Target, an oxidoreductase from Enterobacteriaceae: MSQVLLTGATGLVGGHLLRLLQNEPRISTIAAPTRRPLAPAEGVFNPHDPQLTDALAQVVDPVDIVFCCLGTTRREAGSKEAFVHADYTLVVDTALTGKRLGAQHMLVVSAMGANAHSPFFYNRVKGEMEAALIEQDWPRLTIARPSMLSGEREKKAGQ

Starting nanobody: QVQLVESGGGSVQAGGSLRLSCAASGQISPNAEVGWFRQAPGKEREGVAALTTGDGDTYYADSVKGRFTVSLDNAKNTVYLQMNSLKPEDTALYYCAALDPDIYVAGGPLSITYWGQGTQVTVSA

Modelled complex:
Amino acid sequence: MSQVLLTGATGLVGGHLLRLLQNEPRISTIAAPTRRPLAPAEGVFNPHDPQLTDALAQVVDPVDIVFCCLGTTRREAGSKEAFVHADYTLVVDTALTGKRLGAQHMLVVSAMGANAHSPFFYNRVKGEMEAALIEQDWPRLTIARPSMLSGEREKKAGQ
Amino acid sequence: QVQLVESGGGSVQAGGSLRLSCAASGQISPNAEVGWFRQAPGKEREGVAALTTGDGDTYYADSVKGRFTVSLDNAKNTVYLQMNSLKPEDTALYYCAALDPDIYVAGGPLSITYWGQGTQVTVSA
């Protein structure tokens, strides 16, 4: 039976993952800290605080696996600084919380364009986030880079 | 669809200058990044320079800092790369590219990168 830390549960991927984890018999509990409350669910501990770091601090029980599905767009973030906070800083905070609580495996959702040497700021920030996690020497680190062309390609074409 | 058309490539002797242009047709997000990549034969494509259209922030690869300048003409929807003090190692196919940072995908900001067809720059010793 595994104990999970999940961040980003209010996002598209994080929400789907939360649902899958709730139905996984090998998962005993899910700690899902968020900025805004989730709907109550059995087996889900949902500390919430407008400052996600404060919600993370409420997770004190041992963790086996970390799933990090944090991220935003530039438009939603409102600035490059807010983007770095969401896509880099909070990801590293999630990782550090999981390591402190004994986690051996982290999965992070990144982006196909992630590259610390990119001339493009947003791709560079994602690449720097990946590099920071790699430097933490997790026993198992999984970096998932989903396709860029799913729903946003269709929306862009319609504009 | 956004289309990017590069121009201004050519042959020049070392120490010379060229200006590349990247004209965009179609809608580009005000938060978009537009920039230049290059690829020499047998080498991996590398980023050269970029700017963010909304705030004008720029980036330069170390190999071109002080020699290359990227700029934007909003009225013409065109990004320029001014290349001064050219060296033979700057010889490459130069691509304009644009990244739209406002596209939503699973796991965070995903960008659609639009690419031009490339323009050749050749620098003779």

The site spans the target's L12 and V13, the stretch G71–E76 with nearby K80, the aromatic-rich P119–N123, and the loop bearing P146 and M148. Numbering is sequential along each chain, not by an antibody scheme. Every structure and binding outcome here is a prediction, with no experiment behind it. Substitutions are always in the nanobody and are judged against the parent sequence, the best design so far.

## Design 1

In Y59F+V105I+G108D+T113V, CDR2's Y59 starts against target P119 and R124. In CDR3, V105 has no steady partner, G108 grazes G71, T72 and D87, and T113 grazes F120. The variant is predicted to be affinity-preserving, so the parent stays. The pose shifts: I105 reaches M148, V113 meets F120 and D108 hydrogen-bonds to the L12 and V13 backbone, while F59 loses R124. Gains and losses may cancel.

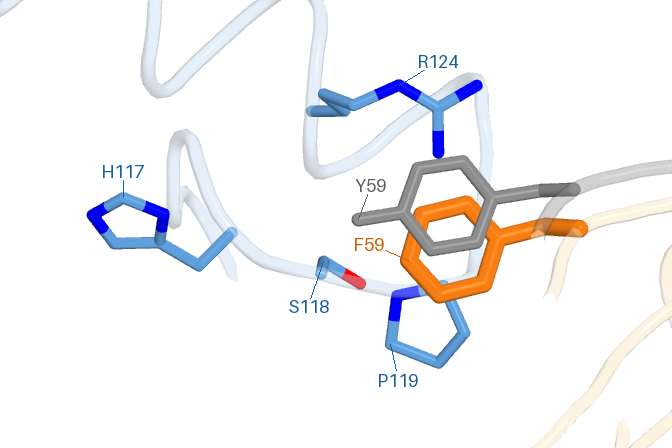
Y59F near target P119 and R124, with the old side chain gray, the new one orange and target residues blue. Dashes in these pictures mark polar contacts in a single prediction; the description keeps to bonds found in a majority of the models.

## Design 2

N31W+D57E+Y59M+P101I changes CDR1's N31, against target R74; CDR2's D57, salt-bridged to K80; Y59, against P119 and R124; and CDR3's P101, against R74 and Y122. In a word, the prediction is neutral, and the parent stays. The pose shifts and W31 lies against R75, but the other replacements keep their partners, which may explain the tolerance.

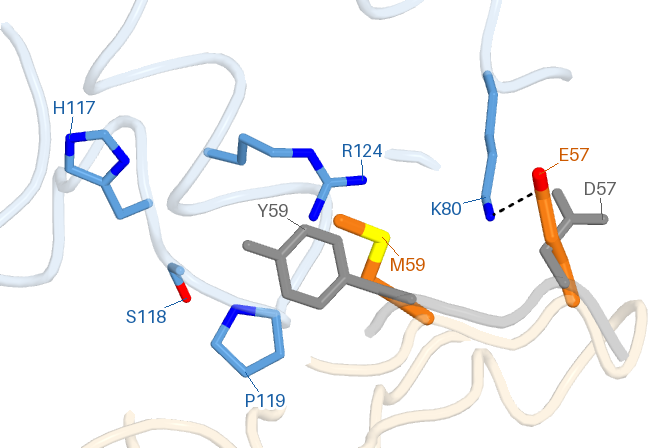
Y59M and D57E with target K80, P119 and R124.

## Design 3

N31M+E33F+V34W+I112F replaces N31, against target R74; CDR1's E33, which packs against F120–Y122 and hydrogen-bonds to the F121 and Y122 backbone; V34, grazing F120; and CDR3's I112, against R153. Predicted binding falls sharply. No reliable pose emerges, so blame cannot be assigned, though phenylalanine cannot make E33's hydrogen bonds.

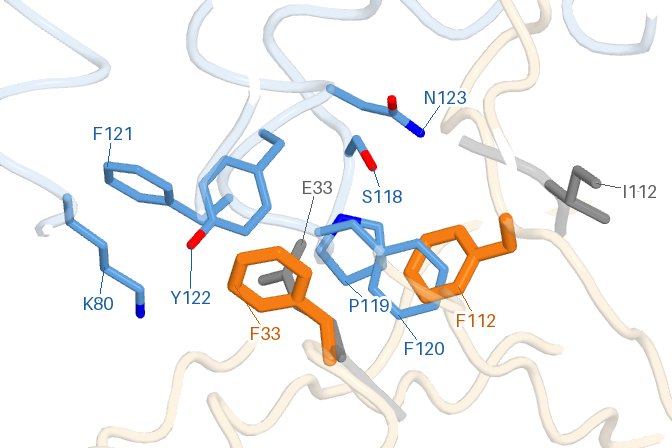
E33F and I112F, laid onto the parent's pose, with target F120, F121 and Y122.

## Design 4

G108I adds a branched hydrocarbon where glycine only brushes target G71, T72 and D87. This variant is predicted to be affinity-enhancing and becomes the parent. In a shifted pose, I108 packs against V13, nanobody L110 reaches P146, and D102 gains a hydrogen bond to the R74 backbone. Covering a hydrophobic patch and reseating CDR3 probably both help.

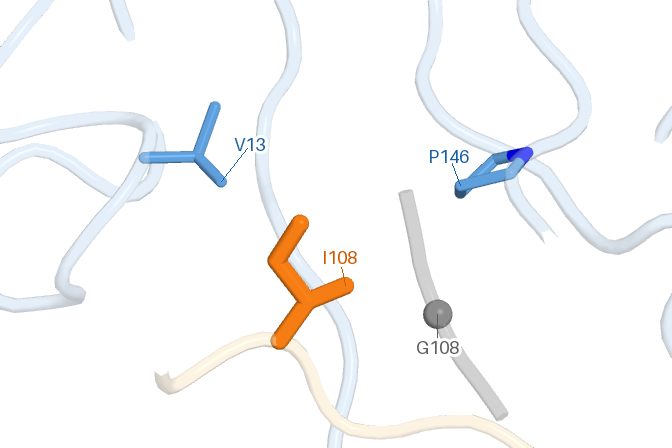
G108I with target V13 and P146, the old nanobody laid onto the new pose.

## Design 5

N31T+Y104W changes N31, now hydrogen-bonded to target R74, and CDR3's Y104, which lies against T73 and hydrogen-bonds to E76. The one-word forecast is neutral, so neither is kept. Both replacements retain the packing without the hydrogen bonds, suggesting those bonds contribute little.

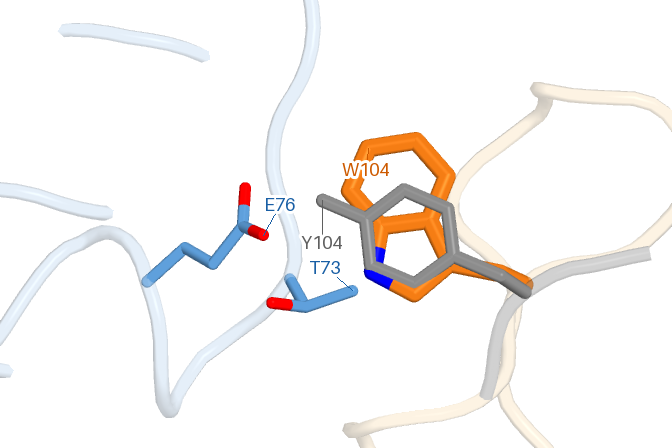
Y104W beside target T73 and E76.

## Design 6

N31Y+Y104S+I108V+L110F alters the same R74 and T73/E76 contacts, along with I108 on target V13 and L110 on P146 and S147. Binding is expected to go down. Y31, V108 and F110 each find extra neighbours, but S104 has no steady partner and nanobody P101 loses its backbone hydrogen bond to R74. Those losses plausibly outweigh the added packing.

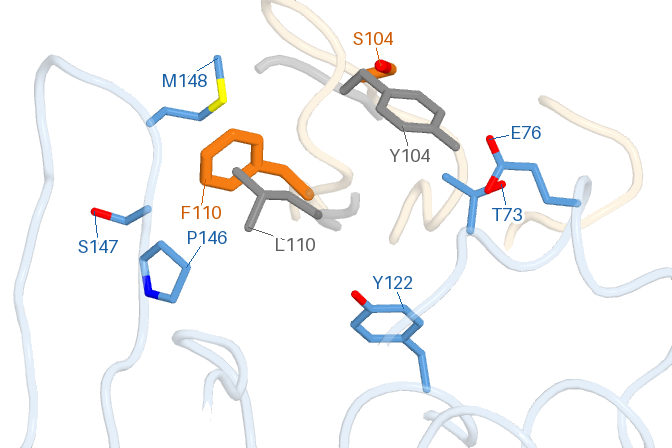
L110F and Y104S with target T73, E76, P146, S147 and M148.

## Design 7

T52S+I112Y changes CDR2's T52, which packs against and hydrogen-bonds to target K80, and I112, now resting on M148. The pair is modelled as affinity-lowering. S52 keeps only the hydrogen bond, Y112 hardly reaches M148, and P101's backbone bond to R74 disappears. Looser packing at either position could be responsible.

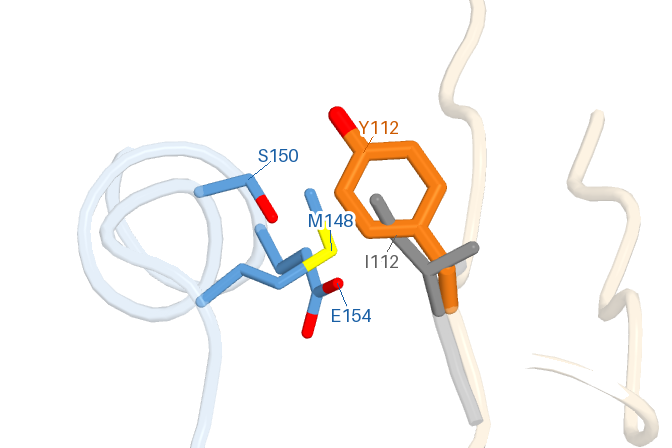
I112Y near target M148 and S150.

## Design 8

E33S shortens the glutamate that lies against target F120 and F121 and hydrogen-bonds to the F121 and Y122 backbone. The prediction, in brief, is much worse. Serine still touches F120 but loses those bonds. Backbone NH groups make good partners for a carboxylate, and serine is probably too short to reach them. As a lone substitution, this isolates E33's importance.

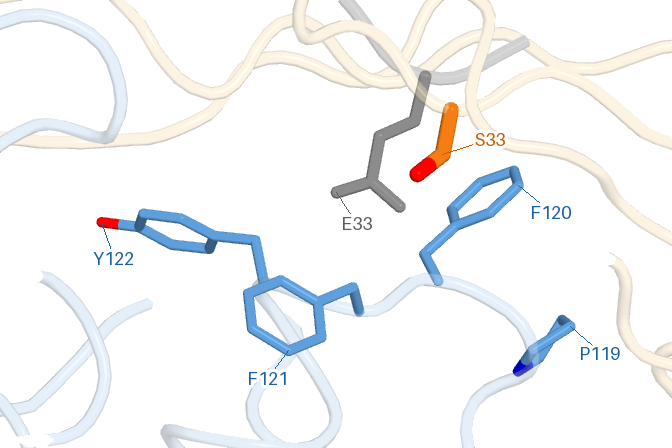
E33S beside target F120, F121 and Y122.

## Design 9

T52I removes the hydroxyl that hydrogen-bonds to target K80. Computed binding stays about where it was, and T52 remains. Isoleucine packs against K80 and F121, so added nonpolar contact seems to offset the lost bond.

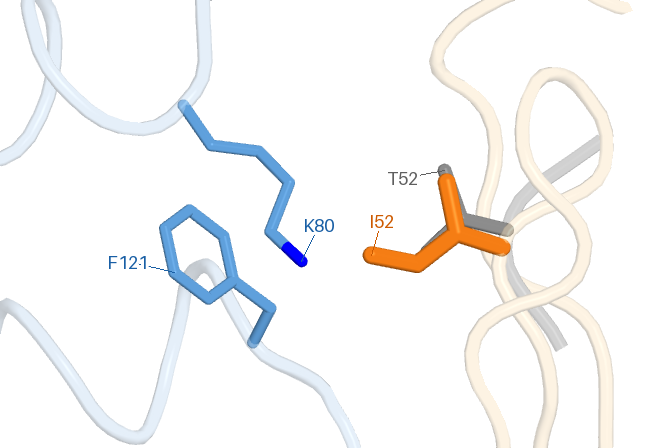
T52I with target K80 and F121.

## Design 10

T52D+S111G revisits that K80 contact and trims CDR3's S111, which rests against target Y122. The pair is predicted to enhance affinity and becomes the parent. D52 forms salt bridges with R74 and K80, while G111's backbone hydrogen-bonds to Y122. An acid suits this basic patch, and glycine may allow a closer approach, but their contributions cannot be separated.

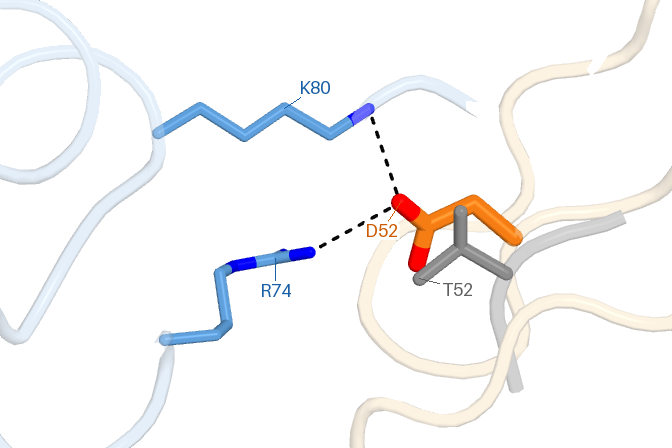
T52D with target R74 and K80.

## Design 11

N31D+A50V+D102T+P109V changes N31, against target R74; CDR2's A50, against P119 and F120; D102, which packs against R75 and hydrogen-bonds to the R74 and R75 backbone; and P109, along G71–T73. The modelled verdict is far worse. V50 keeps its partners and V109 touches T73 and Y122, but D31 only grazes R75 and T102 disengages. Nanobody P101 and G111 also lose their backbone bonds, suggesting that CDR3 has lost its anchoring.

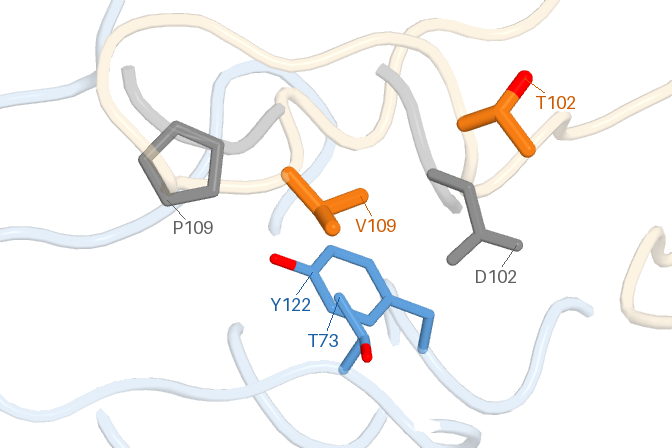
D102T and P109V with target T73 and Y122, the old nanobody laid onto the new pose.

## Design 12

D57S+Y104N+A106P+I108L replaces D57, salt-bridged to target K80; Y104, against T73, E76 and A157; CDR3's A106, grazing L12; and I108, against V13 and P146. Predicted binding drops. P106 and L108 keep much the same neighbours, whereas S57 and N104 scarcely reach the target. The lost salt bridge and aromatic packing are the likeliest costs.

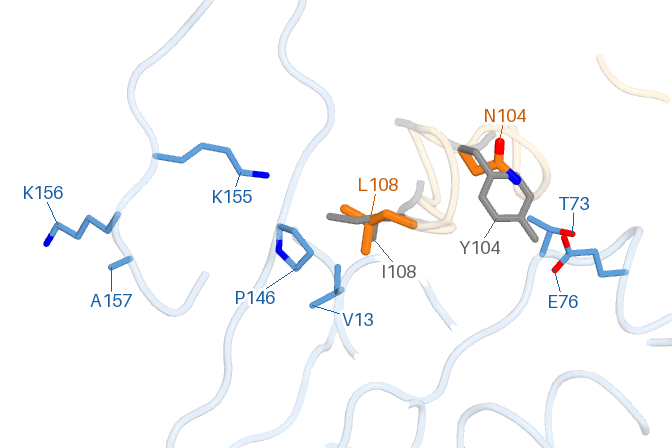
Y104N and I108L with target V13, T73, E76 and P146.

## Design 13

G54S+Y104R+A106G+L110V changes CDR2's G54, which has no steady partner; Y104, hydrogen-bonded to target E76; A106, grazing L12; and L110, against P146 and S147. The variant is computed to be affinity-enhancing, and all four carry forward. R104 forms a salt bridge with E76 and V110 keeps P146, while S54 and G106 touch only lightly. Nanobody D102 gains a salt bridge to R75 as D52 loses its bridge to R74. Charge pairing at E76 is a plausible contributor, though it is not tested alone.

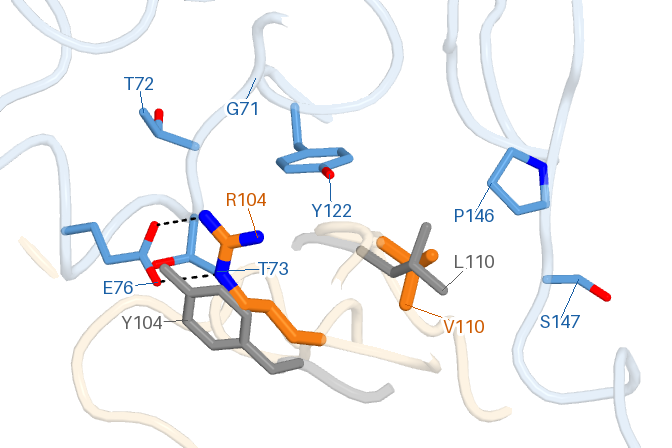
Y104R and L110V with target T73, E76, P146 and S147.

## Design 14

E33T+D55L replaces E33, hydrogen-bonded to the target's F121 and Y122 backbone, and CDR2's D55, salt-bridged to K80. Summed up, the prediction is much worse. T33 retains only F120, and L55 touches K80 without pairing with its charge. Given E33S, the missing backbone bonds could explain much of the fall.

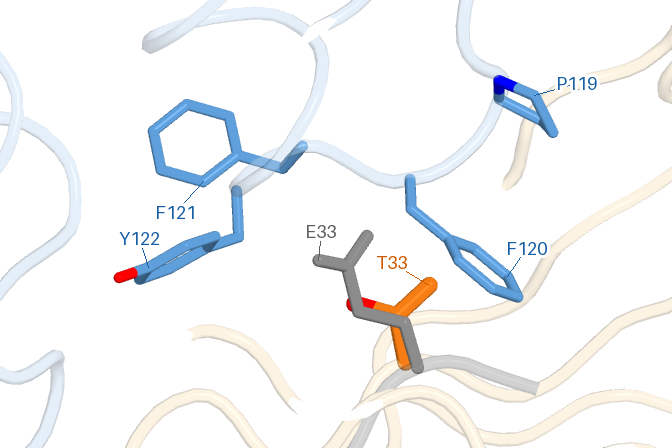
E33T beside target F120, F121 and Y122.

## Design 15

A97H+D102A+G106V+I108F changes CDR3's A97, against target F120; D102, bonded to R74 and R75; G106, grazing L12 and V13; and I108, against V13 and P146. Binding is expected to go down steeply. H97 and V106 keep their neighbours and F108 adds target V109, but A102 abandons the arginines for T73 and Y122. The P101 and G111 backbone bonds vanish, as in design 11, again implicating D102, although the added bulk may also matter.

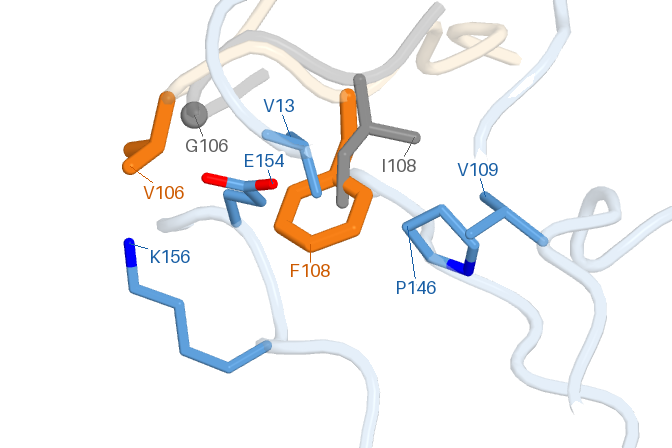
I108F and G106V with target V13, V109 and P146.

## What the predictions favor

The best sequence is design 13, carrying T52D+G54S+Y104R+A106G+G108I+L110V+S111G. It has a confidently modelled interface and is predicted to bind far better than the start: QVQLVESGGGSVQAGGSLRLSCAASGQISPNAEVGWFRQAPGKEREGVAALDTSDGDTYYADSVKGRFTVSLDNAKNTVYLQMNSLKPEDTALYYCAALDPDIRVGGIPVGITYWGQGTQVTVSA

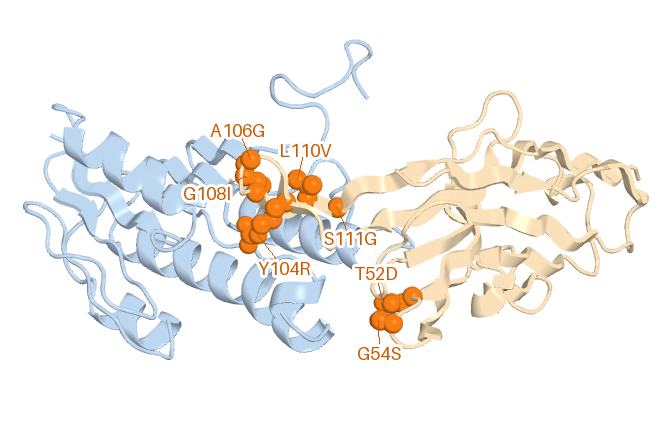
The final complex, with the target pale blue, the nanobody pale orange and side chains that differ from the start as orange spheres.

The predictions favor acidic side chains that reach the target's backbone: nanobody E33 at F121 and Y122, and D102 at R74 and R75. Every design replacing either fares far worse, though only E33 is tested alone. They also favor aspartates at 52, 55 and 57 around target K80, and a long side chain at 104, with arginine facing E76 in the best design.

Nonpolar contacts complete the interface. Nanobody F37, A50, A97 and L99 surround target F120, P109 follows G71–T73, and I108, V110 and I112 cover V13, P146 and M148, with G111 close against Y122. Isoleucine at 108 is the only gain traced to a single substitution, while positions 31 and 59 appear tolerant.

The models argue against removing the acids at 33 and 102 or shortening 104. Aromatics at 108, 110 and 112 also warrant caution, since they appear only in poorer designs, albeit alongside other substitutions.